# Nanobody mutations against a phage-related protein

The surface this nanobody covers on its target, a phage-related protein, comprises a loop near the N-terminus, the short strand after it and neighbouring helices bearing both hydrophobic and charged side chains. Every structure and outcome here is a computed prediction, and real binding may differ.

Target sequence: MKMPKPVEFRGSALDDLRSFPSDARREAGHQIDQVQNGHEPADWKPMPTVGKGVREIRIRDAGDAFRVIYVAKLGDTVYILHCFQKKTQKTAKGDLHLAEQRYRDLLKELGR

Starting nanobody: QVQLQESGGGLVAAGGSLRLSCAASGNISSLDVAGWYRQAPGKERELVASISRSGTAYYADSVKGRFTISRDNAKNTVYLAMASLKPEDTAVYYCAATDDGGFILISTNESFYDYWGQGTQVTVSS

Here is the predicted structure of the unmutated complex.
């Protein structure tokens, strides 16, 4: 049986995920669980502007859009970079910058 | 308010076995994720094993093949069966858990776990 990858939340990502409405939070947890078991999320897209191998999990709840930005190919750990509610069709520049900053900080921490 | 109660620690000879139990009580109806950490003298506390609500388990490399984590959802109780024990397994073992929002995650962040037990000593004699 393939061992799941542990999950590590970067910066405030865990607190931000916990701030999601209850159904969105539960769905995000389910999708992150799929990723740590080596499966793909149900609805995701690549985020090359944030970094190589970075993906965005896409969640809808009651007409609202929620996002979880993560990377899973840097080693044996799934890194959750940023969790946020998408308030417009375009991802806010602040959310992209925060995810990119955390990705760069993570690479430095890992010696890459 | 949730309370975690460990039991099953003690002194055992090398090669022996123990089973640790962690029972949750208080306001929690079930554990979403639970795990066992250990801390040997002079060392940092480390994750030993964890298990999600769905039964997905994680093990540290140092215990793979020797330890088994399991859970009884009806009793909100998590078990750590330890076999082939070695002196280096000597540590205080802590149960940790979260009931946060139905997450099914295995996390290395200690802050992920909202509740912690008081610890139970496991001593493996050579």
């Amino acid at each position: 049986m393939k061992m799941p990858k542990p999950v590590e939340f970067r910066g405030s990502a865990l607190d931000d995920l916990r701030s999601f409405p209850s159904d969105a939070r539960r769905e995000a947890g389910h999708q992150i669980d799929q990723v740590q078991n080596g499966h793909e999320p149900a609805d995701w897209k690549p985020m090359p502007t944030v970094g190589k191998g970075v993906r965005e999990i896409r969640i809808r709840d009651a007409g609202d859009a929620f996002r979880v930005i993560y990377v899973a190919k840097l080693g044996d750990t799934v890194y959750i970079l940023h969790c946020f509610q998408k308030k417009t069709q375009k991802t806010a520049k602040g959310d992209l910058h925060l995810a990119e900053q955390r990705y760069r900080d993570l690479l430095k921490e890992l010696g890459r | 308010q949730v309370q975690l109660q460990e039991s099953g620690g003690g002194l055992v000879a090398a090669g022996g076995s123990l089973r640790l139990s962690c029972a949750a009580s208080g306001n929690i109806s079930s554990l979403d994720v639970a795990g066992w950490y250990r801390q040997a003298p002079g060392k940092e506390r480390e994750l030993v094993a964890s298990i999600s609500r769905s039964g997905t388990a994680y093990y540290a490399d140092s215990v793979k093949g020797r330890f088994t984590i399991s859970r009884d959802n009806a009793k909100n109780t998590v078990y750590l069966a330890m076999a082939s024990l070695k002196p280096e397994d000597t540590a205080v073992y802590y149960c940790a858990a979260t009931d946060d929002g139905g997450f099914i995650l295995i996390s290395t962040n200690e802050s992920f776990y909202d509740y912690w037990g008081q610890g139970t000593q496991v001593t493996v004699s050579s």

Residues are numbered sequentially along each chain, without an antibody numbering scheme. Mutations are always in the nanobody. Each mutant is built on and compared with the current lead, initially the starting design.

## Phenylalanine in place of Ile104, glutamate in place of Ile106

In CDR3, Ile104 grazes the target's Gly29, Asp33 and Gln36, while Ile106 rests on target Pro4 and Gln36 and hydrogen-bonds through its backbone to Val7 and Gln36. What does replacing both do?

The mutant is a far poorer predicted binder and is dropped. It has no reliable pose. Putting a charge against proline may be costly, but the bulkier phenylalanine could also be responsible.

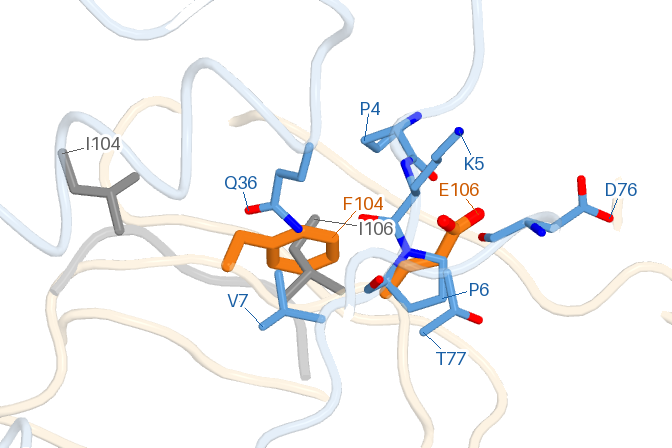
Phe104 and Glu106 overlaid on the earlier pose near target Pro4, Val7 and Gln36, with old side chains gray, new ones orange and target residues blue. Each close-up shows one of several predicted models, with close polar atoms joined by dashes; some don't hold up in repeat predictions, and the text doesn't count them.

## Leucine in place of Ile106, valine in place of Asn109

Asn109, also in CDR3, lies against the target's Glu8 and Phe9 and hydrogen-bonds to the Phe9 backbone. How does it fare as valine, with leucine at 106 beside target Pro4?

Binding is predicted to be worse, so the lead is unchanged. The mutant's placement is uncertain, though valine's side chain cannot form that hydrogen bond.

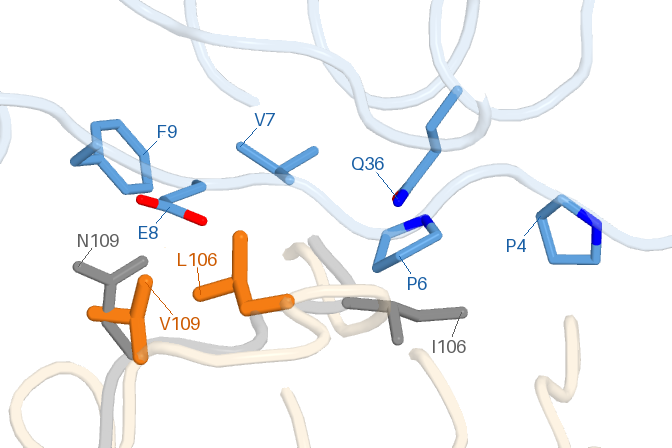
Leu106 and Val109 overlaid on the earlier pose near target Pro4, Glu8 and Phe9.

## Tryptophan in place of Tyr58, tyrosine in place of Phe103, phenylalanine in place of Ser107

Tyr58 in CDR2 skims the target's Met3, Pro4 and Pro6. In CDR3, Phe103 sits on target Leu17, Arg25 and Gly29, and Ser107 hydrogen-bonds to the Val7 backbone. What follows from enlarging all three?

The modelled interaction gets weaker, and the mutant is set aside. No dependable pose emerges. Losing the serine hydroxyl or pushing a new one against the helices might explain it.

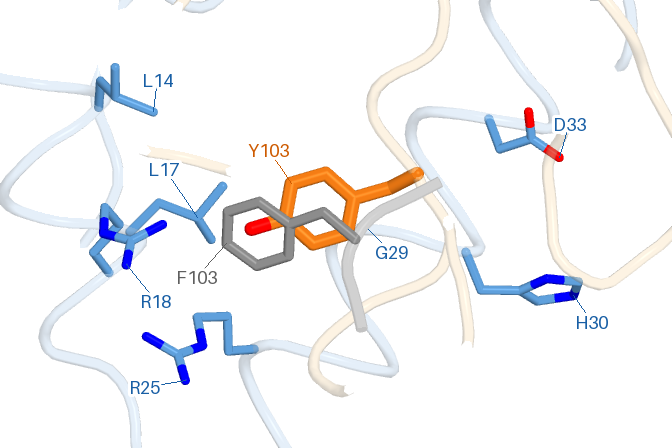
Tyrosine in place of Phe103, with target Leu17, Arg25 and Gly29.

## Leucine in place of Ile106

Ile106 touches the target's Pro4, Val7 and Gln36. What happens when its isomer is the only mutation?

Leucine is predicted to impair binding, and isoleucine stays. Again the pose is unresolved. Since size and hydrophobicity barely change, side-chain shape probably matters here.

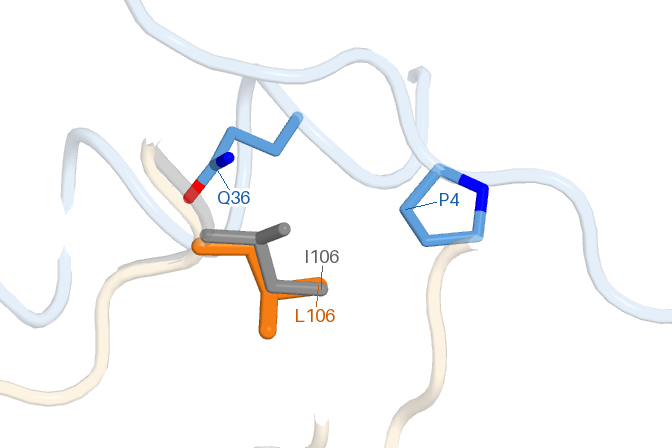
Leucine in place of Ile106, with target Pro4 and Gln36.

## Phenylalanine in place of Tyr59, asparagine in place of Gly101

Tyr59 in CDR2 leans on the target's Met3, and Gly101 in CDR3 hardly reaches target Arg26. What comes of removing a hydroxyl and adding an amide?

This is a much better predicted binder and becomes the current lead. Phe59 keeps Met3, while Asn101 brushes target Arg18 and Arg25. Nanobody Tyr58 now packs against Met3 and Leu105 against Asp33, although Asp100 loses its salt bridge to Arg25 and Ile106 its Pro4 contact. A less polar ring may suit methionine, but the two mutations share the credit.

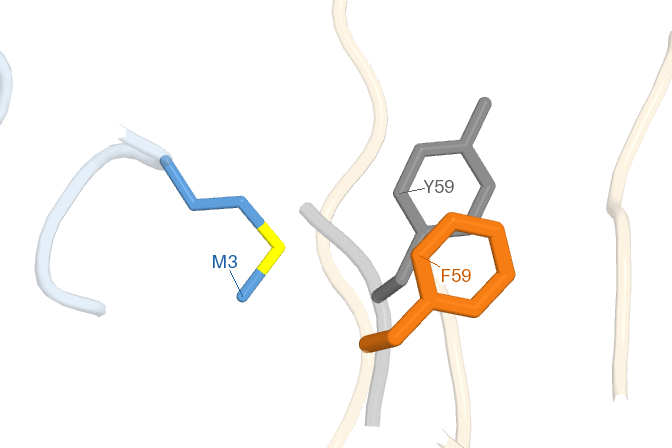
Phenylalanine in place of Tyr59, with target Met3.

## Tryptophan in place of Tyr58, glutamine in place of Asn109

Tyr58 now covers the target's Met3 and Pro6, and Asn109 still holds the strand at Glu8 and Phe9. How do larger relatives of each perform?

They are expected to enhance affinity, and both are carried forward. Each keeps its predecessor's contacts. Nanobody Asn101 gains a hydrogen bond to target Arg18, Ser107 packs against Val7 and Phe112 against Phe9, while Thr108 loses its hydrogen bonds to Val7. A broader ring and a longer amide may settle the loops more snugly.

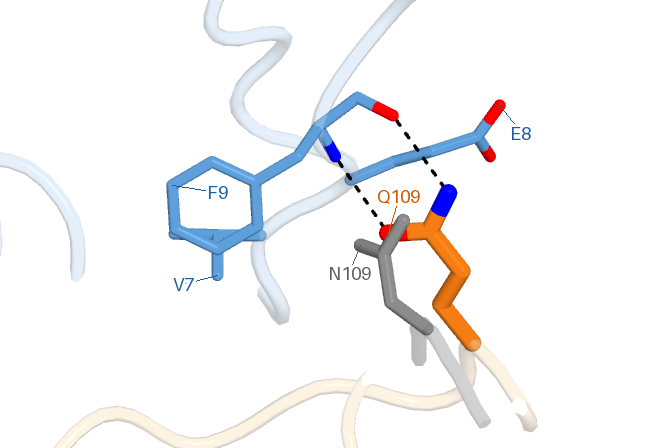
Glutamine in place of Asn109, with target Val7, Glu8 and Phe9.

## Tyrosine in place of Phe59, serine in place of Gly102

Phe59 contacts the target's Met3, whereas Gly102 in CDR3 only just meets target Arg26. What does a hydroxyl at each site do?

The mutant is predicted to bind worse and is not kept. Tyr59 still touches Met3 and Ser102 meets Arg25, but nanobody Asn101 loses its hydrogen bonds to Arg18 and Arg25. Serine may restrict the loop, or tyrosine may suit methionine less well.

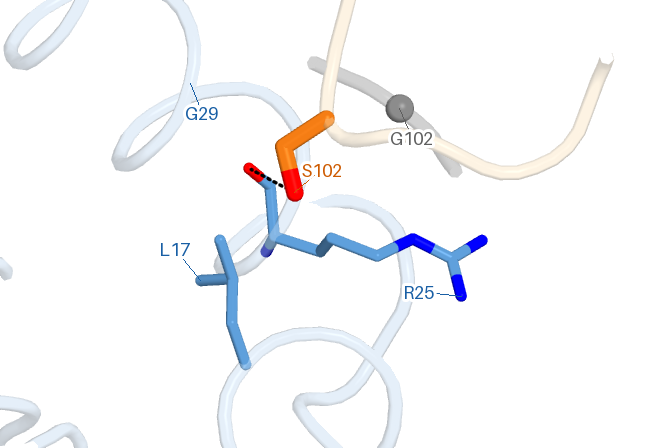
Serine in place of Gly102 near target Leu17, Arg25 and Gly29, with the earlier binder overlaid on the new pose.

## Glutamate in place of Asn101 and Gln109, asparagine in place of Asp114

Asn101 hydrogen-bonds to the target's Arg18 and Arg25, Gln109 lies along Glu8 and Phe9, and Asp114 in CDR3 forms a salt bridge with Arg18. What if the charges are rearranged?

The modelled interaction gets much weaker, and the lead stands. Glu101 and Asn114 barely reach the target's arginines. Glu109 retains its bond to Phe9 but sits close to the negative Glu8. That repulsion and the lost bonds probably outweigh a few gains elsewhere.

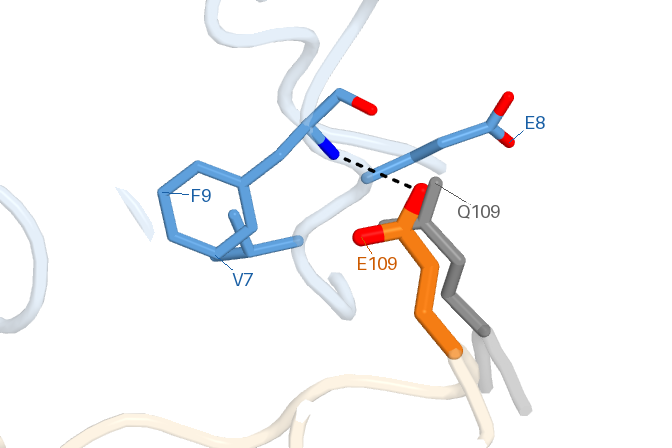
Glutamate in place of Gln109, with target Val7, Glu8 and Phe9.

## Arginine in place of Thr108

Thr108 in CDR3 rests on the target's Pro6. What does a long, positive side chain change?

Predicted binding is about the same, so threonine remains. Arg108 keeps Pro6 and adds a salt bridge to target Asp76 and a hydrogen bond to Thr77, while nanobody Asn101 loses its bond to Arg18. Polar contacts at the rim may scarcely repay the cost of shedding water.

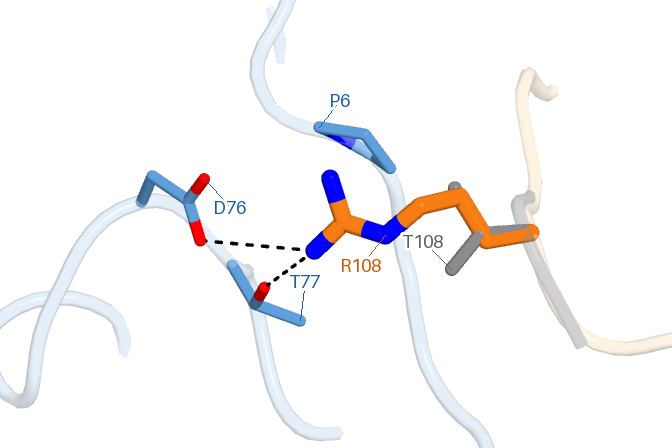
Arginine in place of Thr108, with target Pro6, Asp76 and Thr77.

## Histidine in place of Thr56, tryptophan in place of Phe59, leucine in place of Ile106

In CDR2, Thr56 touches the target's Pro4 and Phe59 its Met3, while the Ile106 backbone bonds to target Val7 and Gln36. How does this trio of mutations fare?

It is expected to reduce affinity sharply and is discarded. Leu106 preserves the backbone bonds and meets Pro6, but His56 leaves Pro4, Trp59 only grazes Met3, and framework Lys64 loses Met3. The larger rings may fit the target's N-terminal loop badly, and leucine was already unfavourable alone.

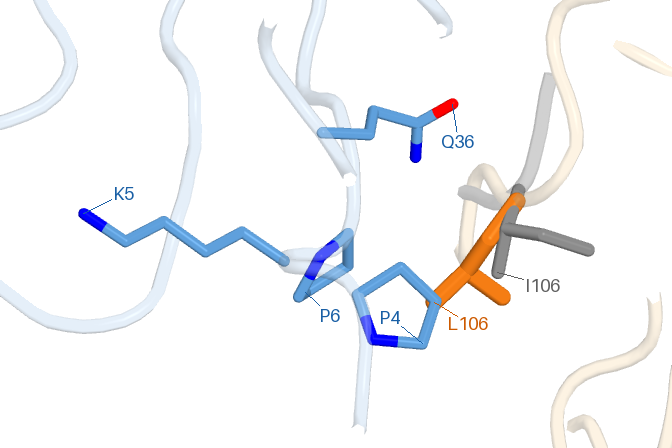
Leucine in place of Ile106, with target Pro4, Pro6 and Gln36.

## Tryptophan in place of Ala57, serine in place of Ile104, glycine in place of Ser111

These residues make only glancing contact with the target: Ala57 in CDR2 with Met3 and Pro4, and CDR3's Ile104 and Ser111 with Asp33 and Leu14 respectively. What if one grows and two shrink?

The mutant is predicted to bind better and takes over as the current lead. Trp57 lies against target Met1 and Met3, while Ser104 and Gly111 remain marginal. The added packing could help, as could removing an exposed hydrophobic side chain at 104.

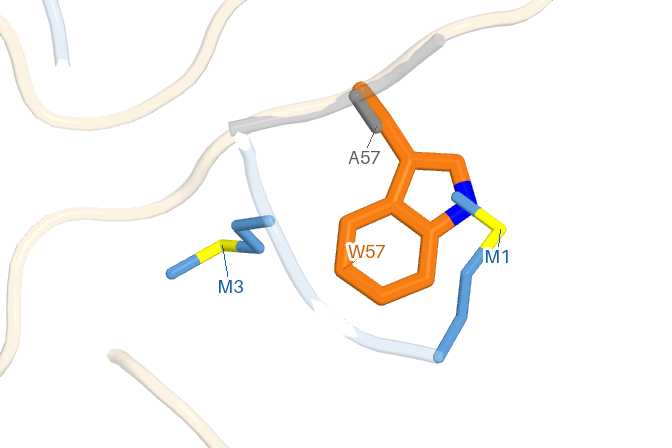
Tryptophan in place of Ala57, with target Met1 and Met3.

## Tyrosine in place of Phe59, alanine in place of Asn101

Phe59 packs against the target's Met3, and Asn101 bonds to Arg18 by its side chain and Arg25 by its backbone. Where does this pair of mutations lead?

It gives a poorer predicted binder, which is left behind. Tyr59 keeps Met3, and Ala101 keeps only the Arg25 bond. Either could be responsible, though both mutants restoring Tyr59 have fared worse.

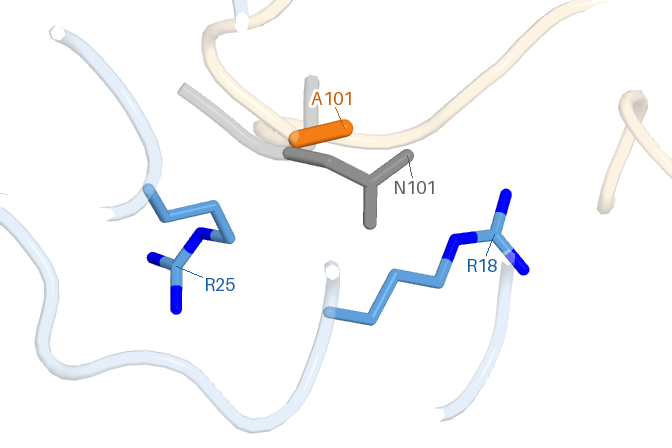
Alanine in place of Asn101, with target Arg18 and Arg25.

## Isoleucine in place of Asp99

Asp99 in CDR3 has no steady contact with the target. Does replacing it make a difference?

The mutation is predicted to improve binding and joins the lead. Ile99 makes no lasting contact either, but nanobody Leu105 now reaches target Val7. The effect is presumably indirect, perhaps through the shape of CDR3.

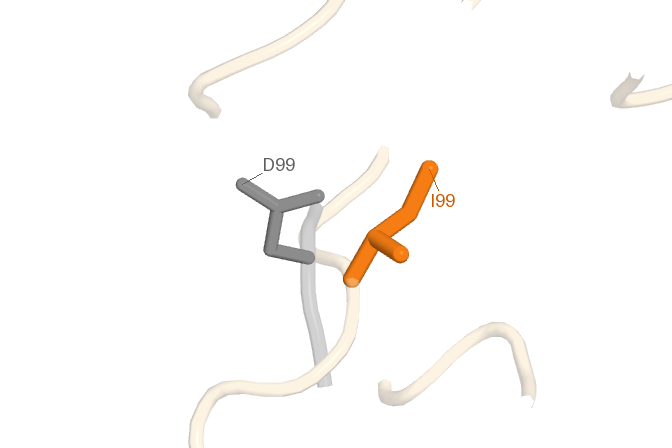
Isoleucine in place of Asp99, with no target residue near enough to draw.

## Threonine in place of Val33, alanine in place of Asn101

Val33 in CDR1 makes no regular target contact, while Asn101 bonds to the target's Arg18 and Arg25. What is the effect of these two mutations together?

The modelled interaction gets stronger, making this the current lead. Thr33 stays off the target, and Ala101 retains just the backbone bond to Arg25, so contacts do not explain the gain. The amide at 101 appears dispensable here, which casts further suspicion on Tyr59 in the earlier pairing.

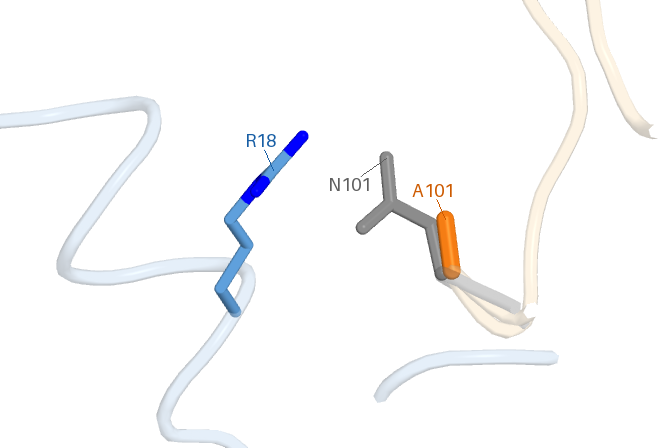
Alanine in place of Asn101, with target Arg18.

## Threonine in place of Trp57

Trp57 lies against the target's Met3. What happens with a much smaller residue?

Expected affinity is essentially unchanged, and tryptophan is retained. Thr57 only brushes target Met3 and Pro4. The large ring seems unnecessary, perhaps because its aromatic neighbours already cover Met3.

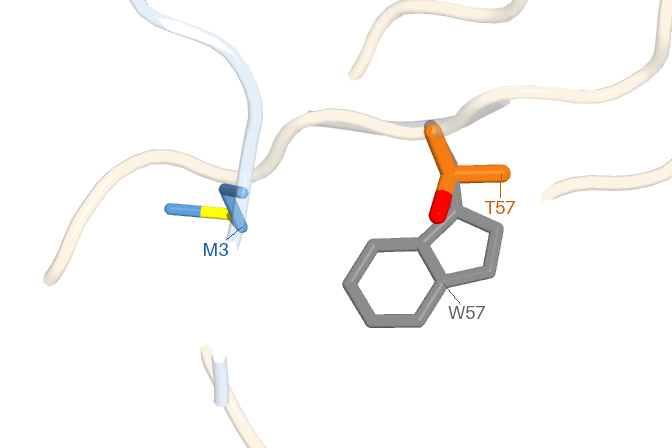
Threonine in place of Trp57, with target Met3.

## Glutamate in place of Thr98, histidine in place of Ile106

Thr98 in CDR3 has no consistent target partner, while Ile106 touches the target's Pro4 and bonds to Val7 and Gln36. How do a charge and a polar ring compare?

The mutant is predicted to bind about equally well, so the lead holds. Glu98 forms a salt bridge with target Arg18, and His106 keeps the backbone bonds while packing against Pro4 and Gln36. Nanobody Thr56 loses Pro4 and Phe103 loses Gly29, so gains and losses may cancel.

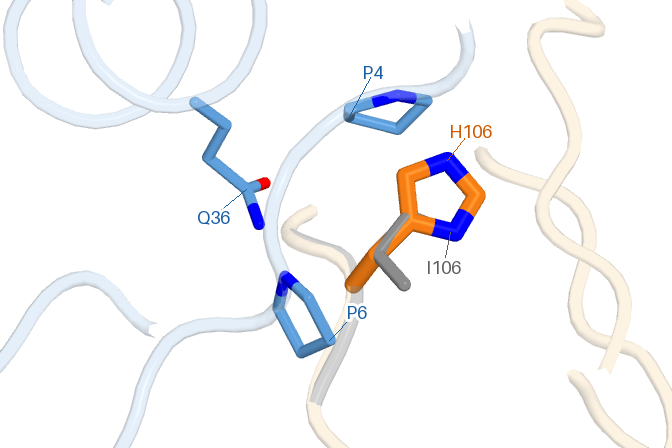
Histidine in place of Ile106, with target Pro4, Pro6 and Gln36.

## Glutamate in place of Ala101, asparagine in place of Gln109

The Ala101 backbone bonds to the target's Arg25, while Gln109 touches target Glu8 and bonds to the Phe9 backbone. What do an added acid and a shorter amide bring?

They are predicted to impair binding and are not adopted. Glu101 gains a salt bridge to Arg18, Asn109 keeps the Phe9 bond, and nanobody Thr108 regains a backbone bond to Val7. However, nanobody Phe103 loses Arg18, and Leu105 loses Val7 and Phe9. That packing may be worth more than the new polar contacts.

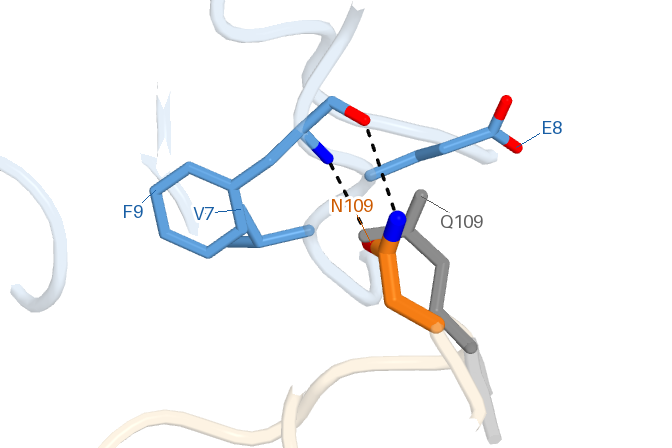
Asparagine in place of Gln109, with target Val7, Glu8 and Phe9.

## What this target wants from a binder

The best design overall is the lead that acquired Thr33 and Ala101. It also carries Trp57, Trp58, Phe59, Ile99, Ser104, Gln109 and Gly111, and is a far better predicted binder than the start, with a confidently modelled interface.

Final nanobody: QVQLQESGGGLVAAGGSLRLSCAASGNISSLDTAGWYRQAPGKERELVASISRSGTWWFADSVKGRFTISRDNAKNTVYLAMASLKPEDTAVYYCAATIDAGFSLISTQEGFYDYWGQGTQVTVSS

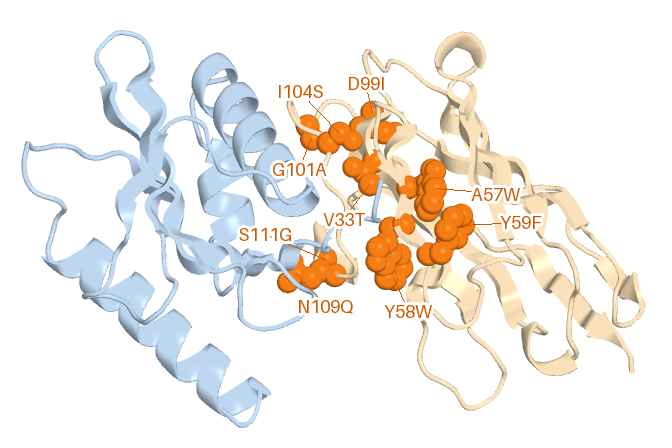
The final complex, with the target pale blue, the nanobody pale orange and side chains differing from the start as orange spheres.

The predictions favor hydrophobic CDR3 side chains against the target's helices and strand: Phe103 on Leu14, Leu17, Arg18, Arg25 and Gly29, Leu105 on Val7, Phe9, Ile32 and Asp33, and Phe112 on Phe9 and Leu14. Hydrogen bonds hold the strand's edge, from the nanobody's Ile106 backbone and Ser107 hydroxyl to Val7, and from a neutral amide at 109, preferably glutamine, to Phe9. Nanobody Asp114 supplies an acid for target Arg18.

In CDR2, they favor Trp58 and Phe59 over the target's Met3 and a small Thr56 beside Pro4, while position 57 is more permissive. Away from the interface, isoleucine is preferred to aspartate at 99.

Leucine at 106 is best avoided. So, on the less certain evidence of combined mutations, are tyrosine or tryptophan at 59, glutamate at 101, a negative charge beside target Glu8 and loss of the Asp114 charge. No mutant that adds a salt bridge is predicted to bind better, so preserving the packing and the strand's hydrogen bonds comes first.